# Nanobody mutations against a Weissella FeS cluster biogenesis domain-containing protein

A helical lysine stands out at the site of interest on this FeS cluster biogenesis domain-containing protein from Weissella, a positive charge among methionines, leucines and several acidic residues.

Target sequence: MDLEFSDDVMMRIKKHLNADTVVVLDFDDGVGPFSKVGICSLDTAFKLVLTTKAAATPEFDAEIESNLGQVLIKDYSKEQLDQQMTVIQDDNLNLVLKGAGGILDGHMQMIDLQNK

Starting nanobody (VHH) sequence: EVQLVESGGGLVQPGGSLRLSCAASGFTISDYSMSWVRQAPGKGLEWIGRIGVLGDTKYNPSLQSLVTISRDNSKNTLYLQMNSLRAEDTATYYCARGSFSSNYRMAYWGQGTTVTVSS

Computed backbone of the complex, before any changes:
């Protein structure tokens, strides 16, 4: 299972990276510290979360490979994901998560939680 | 233009060691996950491992004890250290931009360097 960030998304992510950073693709289902139930979205709800090793909790028990390296996920969220995925940026700076069959989340947010 | 140029291949005795280099141009090597891949004669591609943007490494479990990936950001160069080489390690070795686990941005591959392990 692979995730490719477009070059412009890579540039946004890299501004926030340090040696303690953990990158999470979080299925926004109400499970875990970064997720809320009832978020108003017309598409599948995911978040790209930048957090720390200390803040990463046990429910992020699986990983996927990316052009950044390791990205953590909740293992059961694989049912909502494809084997090959991309993250691109639209004209409004929204992140778009795409799979082989089309858009998985058209308005995915990037959230930096490293500063608490 | 993105370019990757592998070097350091050649003939090596069984049990020997070899360090391969991959010189990158047209991009900063520390901005992307970088991989090593090999292809033995008549075989498919075999992923060796990758180094992520944060310096995190991951290796093919079957090769993990034999290989180490590193980079020198000041030289914009990726390295593959190989130890305890055997005849089965005879292959063309490629570096690539990205984490190779599927067909993903294949346009960013080097031409390869050939390693032959033979008495």
């Amino acid at each position: 299972m692979d995730l490719e960030f477009s070059d412009d998304v890579m540039m946004r992510i890299k501004k926030h990276l340090n040696a303690d950073t953990v990158v999470v693709l979080d299925f926004d289902d109400g499970v875990g510290p970064f997720s809320k139930v009832g978020i108003c979205s017309l598409d599948t709800a995911f978040k790209l979360v930048l957090t720390t090793k200390a803040a990463a909790t046990p429910e992020f028990d699986a990983e996927i490979e990316s052009n950044l390296g390791q990205v953590l996920i909740k293992d059961y969220s694989k049912e909502q994901l494809d084997q090959q995925m991309t993250v691109i940026q639209d004209d409004n700076l929204n992140l778009v998560l795409k799979g082989a069959g089309g858009i998985l989340d058209g308005h995915m947010q990037m959230i930096d939680l490293q500063n608490k | 233009e993105v370019q990757l140029v592998e070097s350091g291949g050649g003939l090596v005795q069984p049990g020997g060691s070899l360090r391969l280099s991959c010189a990158a141009s047209g991009f900063t090597i520390s901005d992307y996950s970088m991989s090593w891949v090999r292809q033995a004669p008549g075989k498919g591609l075999e992923w060796i491992g990758r180094i992520g943007v944060l310096g995190d490494t991951k290796y093919n479990p079957s090769l993990q004890s034999l290989v180490t990936i590193s980079r020198d950001n000041s030289k914009n160069t990726l390295y593959l250290q190989m130890n305890s080489l055997r005849a089965e390690d005879t292959a063309t070795y490629y570096c690539a931009r990205g984490s190779f686990s599927s067909n993903y941005r294949m346009a960013y591959w080097g031409q390869g360097t050939t390693v032959t392990v033979s008495s």

All structures and binding outcomes here are computed, and none has been checked by experiment. Numbering is sequential along each chain and follows no antibody scheme. Mutations are always in the binder, and each trial is made on, and compared with, the best design so far, called the reference. The first reference is the starting nanobody, which has no reliable predicted position on the target.

Trial 1. Carrying Ser33 to Ile in CDR1 and Asn103 to Tyr in CDR3, the nanobody is predicted to bind about as well as the reference. Both mutations replace a small polar side chain with a larger, more hydrophobic one, yet the placement remains uncertain. Neither is kept.

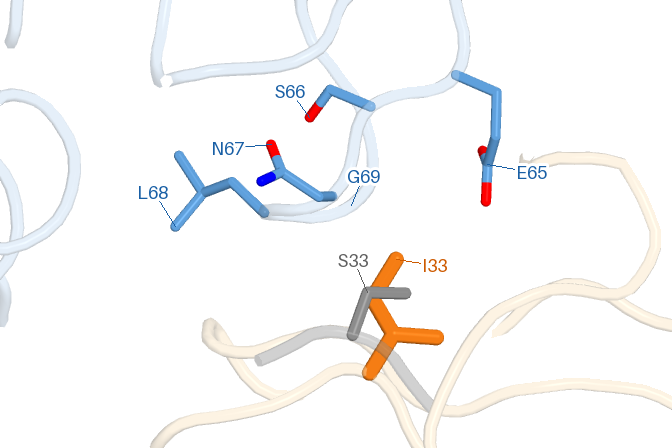
Ser33 to Ile beside target Glu65 through Gly69, with the old side chain gray, the new one orange and target residues blue. Throughout, dashed lines are the polar contacts of just the one model drawn; only those that persist from model to model count as bonds in the text.

Trial 2. Predicted binding under Ser101 to Asp is impaired, and the serine stays. An added negative charge in CDR3 might be unwelcome on an acidic target, but neither design is placed well enough to identify a repelling partner.

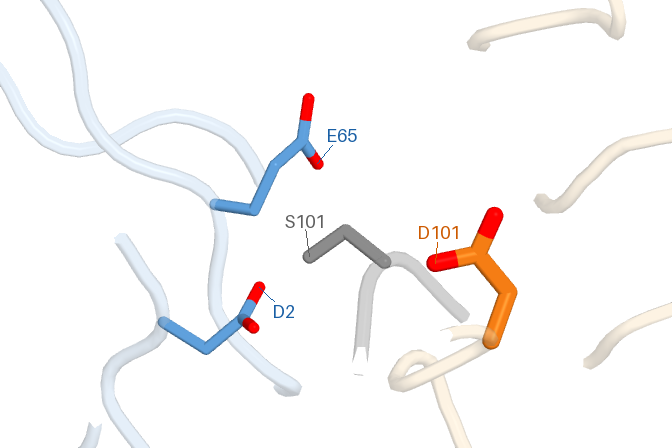
Ser101 to Asp, with target Asp2 and Glu65.

Trial 3. Given Lys58 to Gln and Tyr104 to Leu, modelled binding drops. CDR2 loses a positive charge and CDR3 an aromatic ring. Without a dependable structure, contacts cannot tell us which loss matters, and both mutations are discarded.

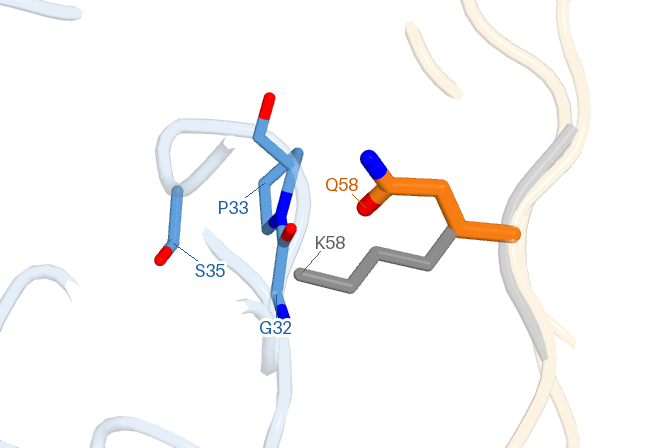
Lys58 to Gln near target Gly32, Pro33 and Ser35, with the old binder superposed on the new pose.

Trial 4. Carrying Leu54 to Ala and Arg105 to Tyr, the modelled complex appears less stable than the reference. The pair trims a hydrophobic side chain in CDR2 and removes a charge from CDR3. The binding mode is still unresolved, so the cause stays open and the reference stands.

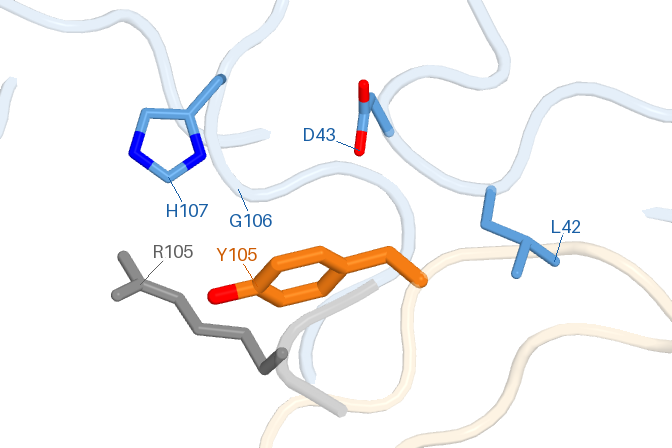
Arg105 to Tyr near target Leu42, Asp43, Gly106 and His107, with the old binder superposed on the new pose.

Trial 5. After Arg50 to Tyr and Val53 to Ser, binding is expected to be reduced. CDR2 gives up both a positive charge and a small branched hydrophobic group, again with no trustworthy contacts to interpret. The starting sequence remains the reference.

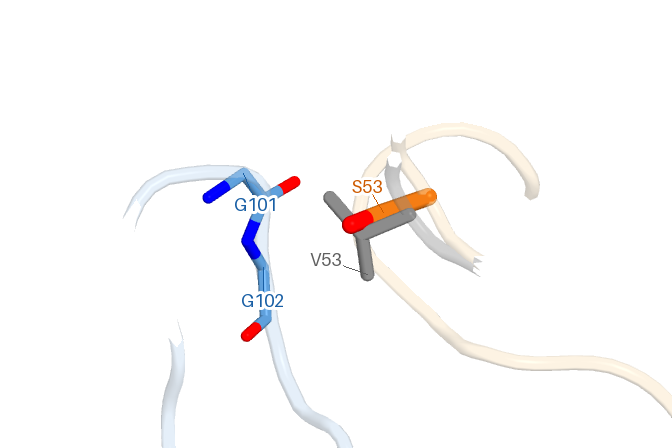
Val53 to Ser near target Gly101 and Gly102, with the old binder superposed on the new pose.

Trial 6. Predicted affinity after Gly52 to Ala and Ser99 to Gly is improved, and this becomes the reference. The nanobody now takes a defined position, with Ala52 in CDR2 grazing target Ser66 through Gly69, while Gly99 in CDR3 makes no lasting contact. Next to Ala52, binder Val53 and Leu54 form main-chain hydrogen bonds with target Asn67 and Leu68. Alanine may steady that CDR2 backbone, or glycine may let CDR3 settle, but their contributions cannot be separated.

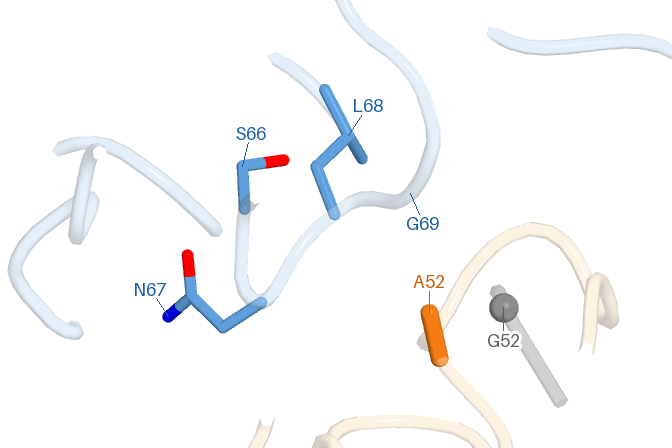
Gly52 to Ala, with target Ser66, Asn67, Leu68 and Gly69.

Trial 7. Carrying Val53 to Ile and Arg105 to Asn, the nanobody is predicted to be a weaker binder than the reference. Val53 sits against target Met10, Lys14 and Leu68, whereas Arg105 only brushes target Glu4. The variant loses its defined position and is dropped. Isoleucine may crowd the space between helix and loop, although the lost charge could also matter.

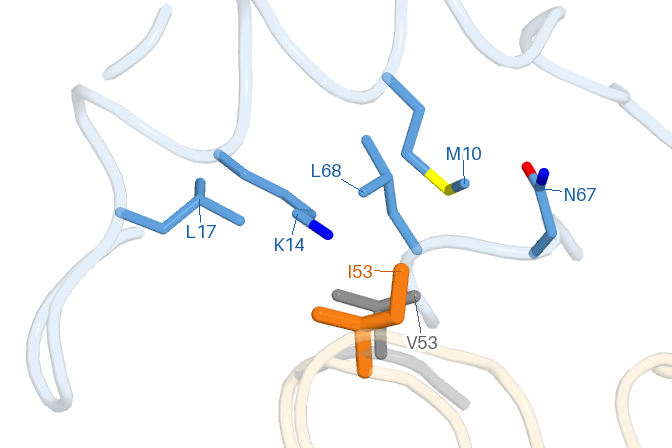
Val53 to Ile, with target Met10, Lys14, Leu17, Asn67 and Leu68.

Trial 8. Computed binding under Leu54 to Lys is severely impaired. In the reference, Leu54 lies against target Leu17 and Leu68, and with lysine there is no convincing placement. The likely cost is bringing a charged amine onto a hydrophobic patch, so leucine stays.

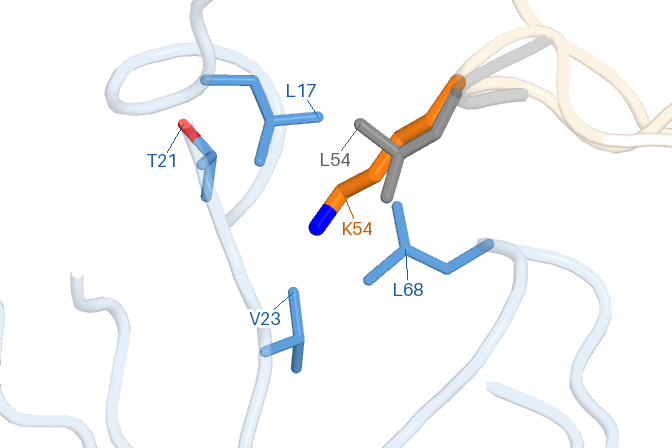
Leu54 to Lys, overlaid on the earlier pose, with target Leu17, Thr21, Val23 and Leu68.

Trial 9. Given Arg50 to Lys and Val53 to Ser, predicted binding drops sharply. Arg50 only skims target Ser66, and lysine retains its charge. Serine looks the more disruptive change, putting a hydroxyl where valine meets target Met10 and Leu68, but the pair does not isolate it. The variant cannot be placed reliably and is discarded.

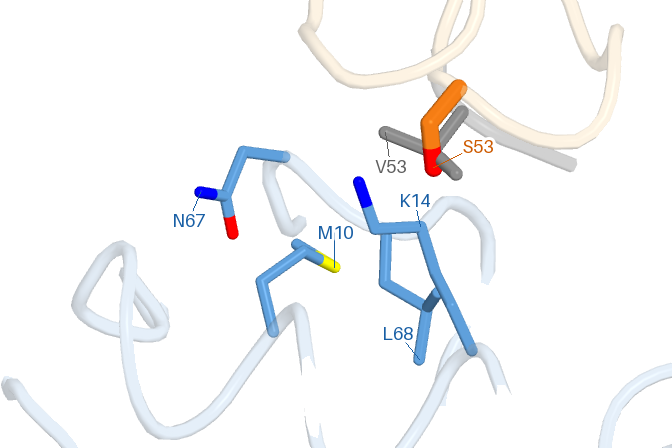
Val53 to Ser, overlaid on the earlier pose, with target Met10, Lys14, Asn67 and Leu68.

Trial 10. Carrying Asp31 to Tyr and Val53 to Asn, the modelled complex appears far less stable than the reference. Both original residues touch target Lys14, Asp31 from CDR1 through a salt bridge. Tyrosine cannot supply that charge, and asparagine is a polar substitute for valine, so either could explain why the defined interface disappears. Neither is kept.

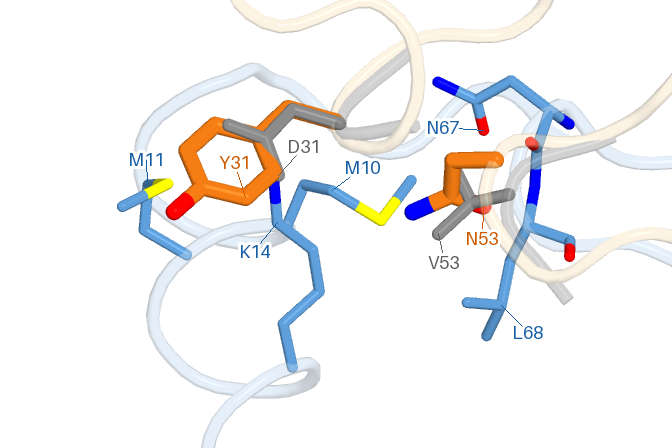
Val53 to Asn and Asp31 to Tyr, overlaid on the earlier pose, with target Met10, Met11, Lys14, Asn67 and Leu68.

Trial 11. After Val53 to Tyr, binding is expected to be greatly reduced. Here a change at position 53 alone is enough to leave the placement uncertain. The space among target Met10, Lys14 and Leu68 probably cannot take a phenol ring while preserving the main-chain bond to target Asn67. Valine stays.

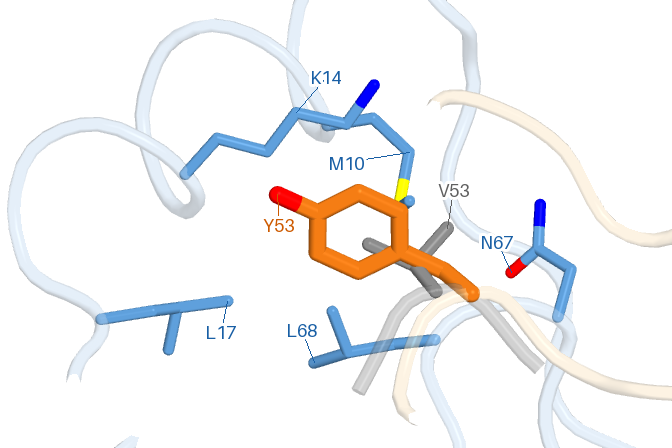
Val53 to Tyr, with target Met10, Lys14, Leu17, Asn67 and Leu68.

Trial 12. Predicted affinity after Asp31 to Glu and Asp56 to Ala is reduced. Asp56 in CDR2 rests on target Gly69 and hydrogen bonds to the backbone of target Gln70, which an alanine side chain cannot do. Glutamate keeps the charge for target Lys14 but changes the reach. Either might unsettle the interface, which is no longer well defined, and the pair is dropped.

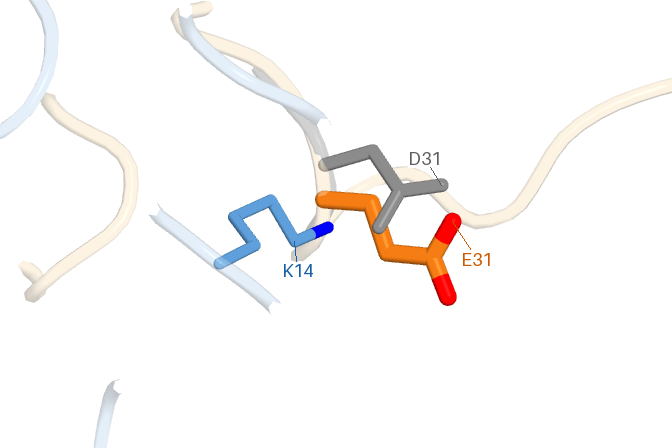
Asp31 to Glu, with target Lys14.

Trial 13. Carrying Leu54 to Ile and Phe100 to Tyr, the nanobody is predicted to bind more weakly than the reference. Phe100 in CDR3 spans two target segments, Asp2 to Glu4 and Glu65 to Asn67. A ring hydroxyl may fit poorly there, or branching next to the backbone at position 54 may disturb the contact with target Leu68. No clear binding mode survives, and the reference stands.

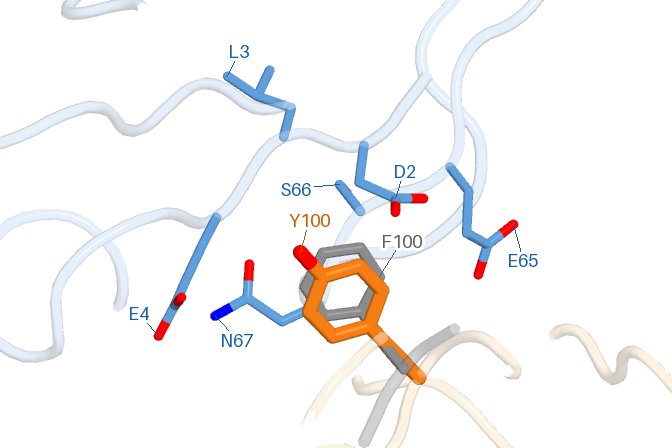
Phe100 to Tyr, with target Asp2, Leu3, Glu4, Glu65, Ser66 and Asn67.

Trial 14. Computed binding under Tyr32 to Asn is essentially preserved. The CDR1 tyrosine only just reaches target Asp7, and asparagine has no persistent partner, suggesting that the ring contributes little. Elsewhere, binder Ser30 gains a hydrogen bond to target Lys14, while binder Asp56 loses its bond to target Gln70. These shifts may offset each other, and the mutation is not kept.

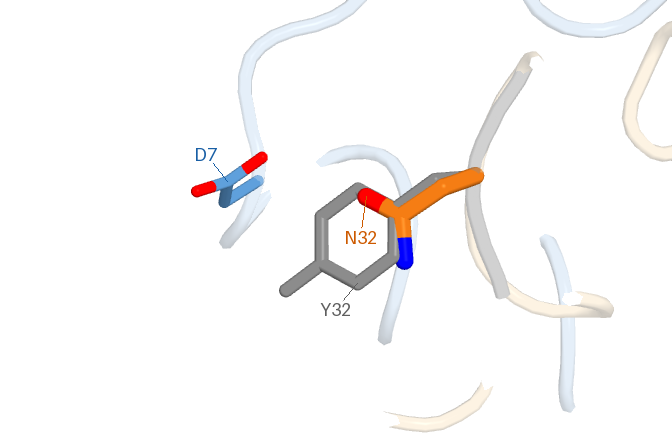
Tyr32 to Asn, with target Asp7.

Trial 15. Given Arg50 to Leu and Ser101 to Arg, modelled binding drops steeply. Ser101 hydrogen bonds to target Asp2, and although arginine complements that charge, it may be too long for the position. Leucine meanwhile removes a positive charge near target Ser66 and its acidic neighbor Glu65. With the variant's placement unresolved, both explanations remain possible, and neither mutation is retained.

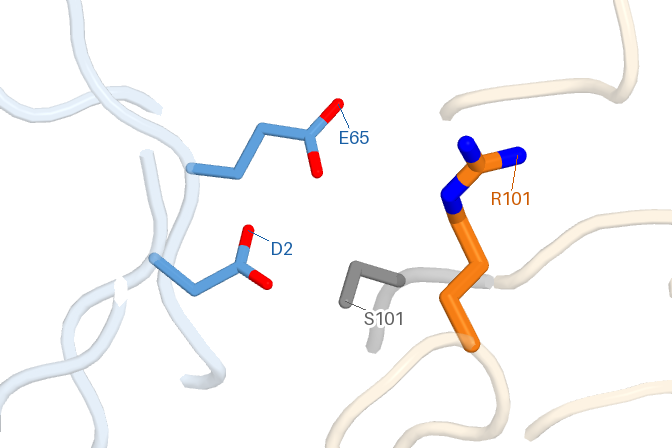
Ser101 to Arg, overlaid on the earlier pose, with target Asp2 and Glu65.

Trial 16. Carrying Leu54 to His and Phe100 to Trp, the modelled complex appears about as stable as the reference. His54 keeps the packing against target Leu17 and Leu68 and the main-chain bond, while adding contact with target Thr21 and a hydrogen bond to the backbone of target Asn18. Trp100 covers the same residues as phenylalanine, and binder Ser30 gains hydrogen bonding to target Lys14. Both rings seem to be accommodated, but the extra contacts bring no predicted advantage, so the reference is unchanged.

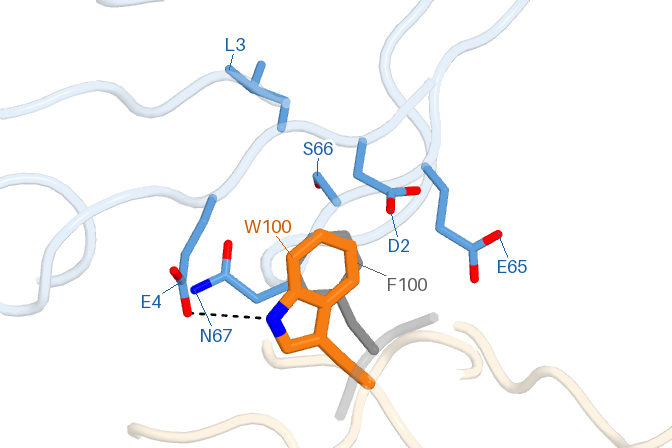
Phe100 to Trp, with target Asp2, Leu3, Glu4, Glu65, Ser66 and Asn67.

Trial 17. After Asp31 to Glu and Arg50 to Leu, binding is expected to be much reduced. The longer acid may pair less well with target Lys14, and leucine may suit the polar surface around target Ser66 poorly. Each has already appeared in another losing pair, but neither has been tested alone. The variant has no dependable placement and is set aside.

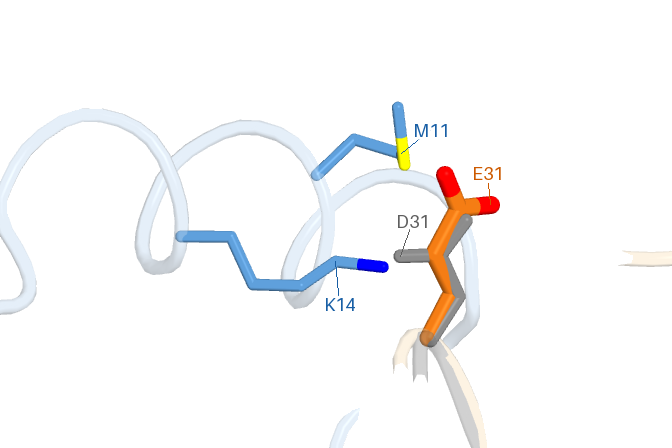
Asp31 to Glu, overlaid on the earlier pose, with target Met11 and Lys14.

Trial 18. Predicted affinity after Ser33 to Ala and Arg105 to Lys is improved, and both enter the reference. Ala33 lies against target Asn67 as serine did, Lys105 gives up arginine's glancing contact with target Glu4, and binder Ser30 gains a backbone hydrogen bond to target Lys14. Removing a hydroxyl may make position 33 easier to bury, but these small changes do not clearly explain the gain or assign it to either mutation.

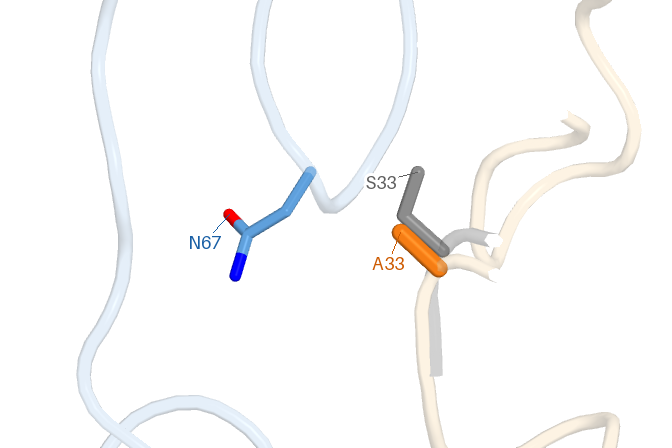
Ser33 to Ala, with target Asn67.

Trial 19. Carrying Tyr104 to Lys, the nanobody is predicted to be a far stronger binder than the reference, and the mutation is kept. Tyrosine leans on target Glu4, whereas lysine forms a salt bridge with target Asp2. Binder Phe100 also picks up packing against target Glu65 relative to the preceding design. A flexible positive side chain probably complements this acidic strand better than a neutral ring does.

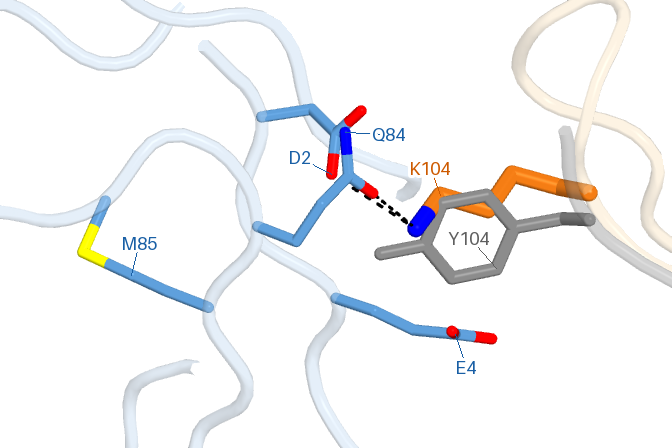
Tyr104 to Lys, with target Asp2, Glu4, Gln84 and Met85.

The best design overall comes from trial 19 and carries Ser33 to Ala, Gly52 to Ala, Ser99 to Gly, Tyr104 to Lys and Arg105 to Lys. Its predicted binding is far better than that of the starting nanobody, though the interface is modelled with only moderate confidence.

Final sequence: EVQLVESGGGLVQPGGSLRLSCAASGFTISDYAMSWVRQAPGKGLEWIGRIAVLGDTKYNPSLQSLVTISRDNSKNTLYLQMNSLRAEDTATYYCARGGFSSNKKMAYWGQGTTVTVSS

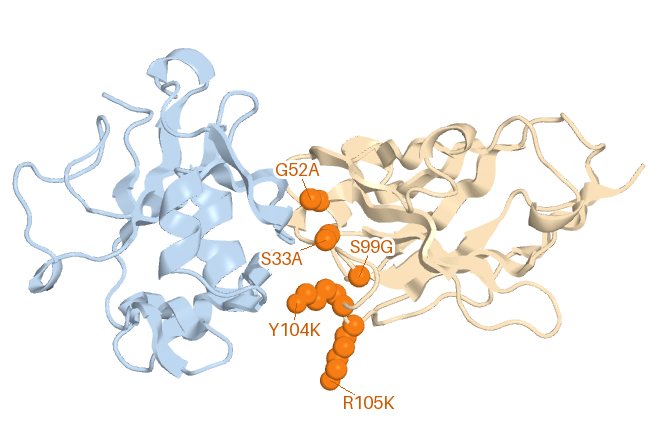
The final complex, with the target pale blue, the binder pale orange and side chains that differ from the start as orange spheres.

The predictions favor a binder with a snug hydrophobic center flanked by complementary charges. CDR2 supplies the center, pairing its backbone with target Asn67 and Leu68. Position 53 does best with a compact valine against target Met10, Lys14 and Leu68, and position 54 with leucine against target Leu17 and Leu68. In CDR3, phenylalanine at 100 spans the target segments around Glu4 and Ser66. Histidine at 54 with tryptophan at 100 is a comparable alternative.

Around this center, the favored design sets binder Asp31 against target Lys14, binder Arg50 and Lys58 against target Glu65, and binder Lys104 against target Asp2, the last being the only gain traced to a single mutation. Binder Asp56 adds a hydrogen bond to the target backbone at Gln70. Small residues at 33, 52 and 99 accompany better predictions, although each arrived as part of a pair.

The clearest things to avoid are a bulky tyrosine at 53 and a charged lysine at 54. On the weaker evidence of paired mutations, the predictions also disfavor polar residues at 53 and replacement of Asp31, Arg50 or Asp56. Serine is the safer choice at 101, where neither aspartate nor arginine appears in a favorable design.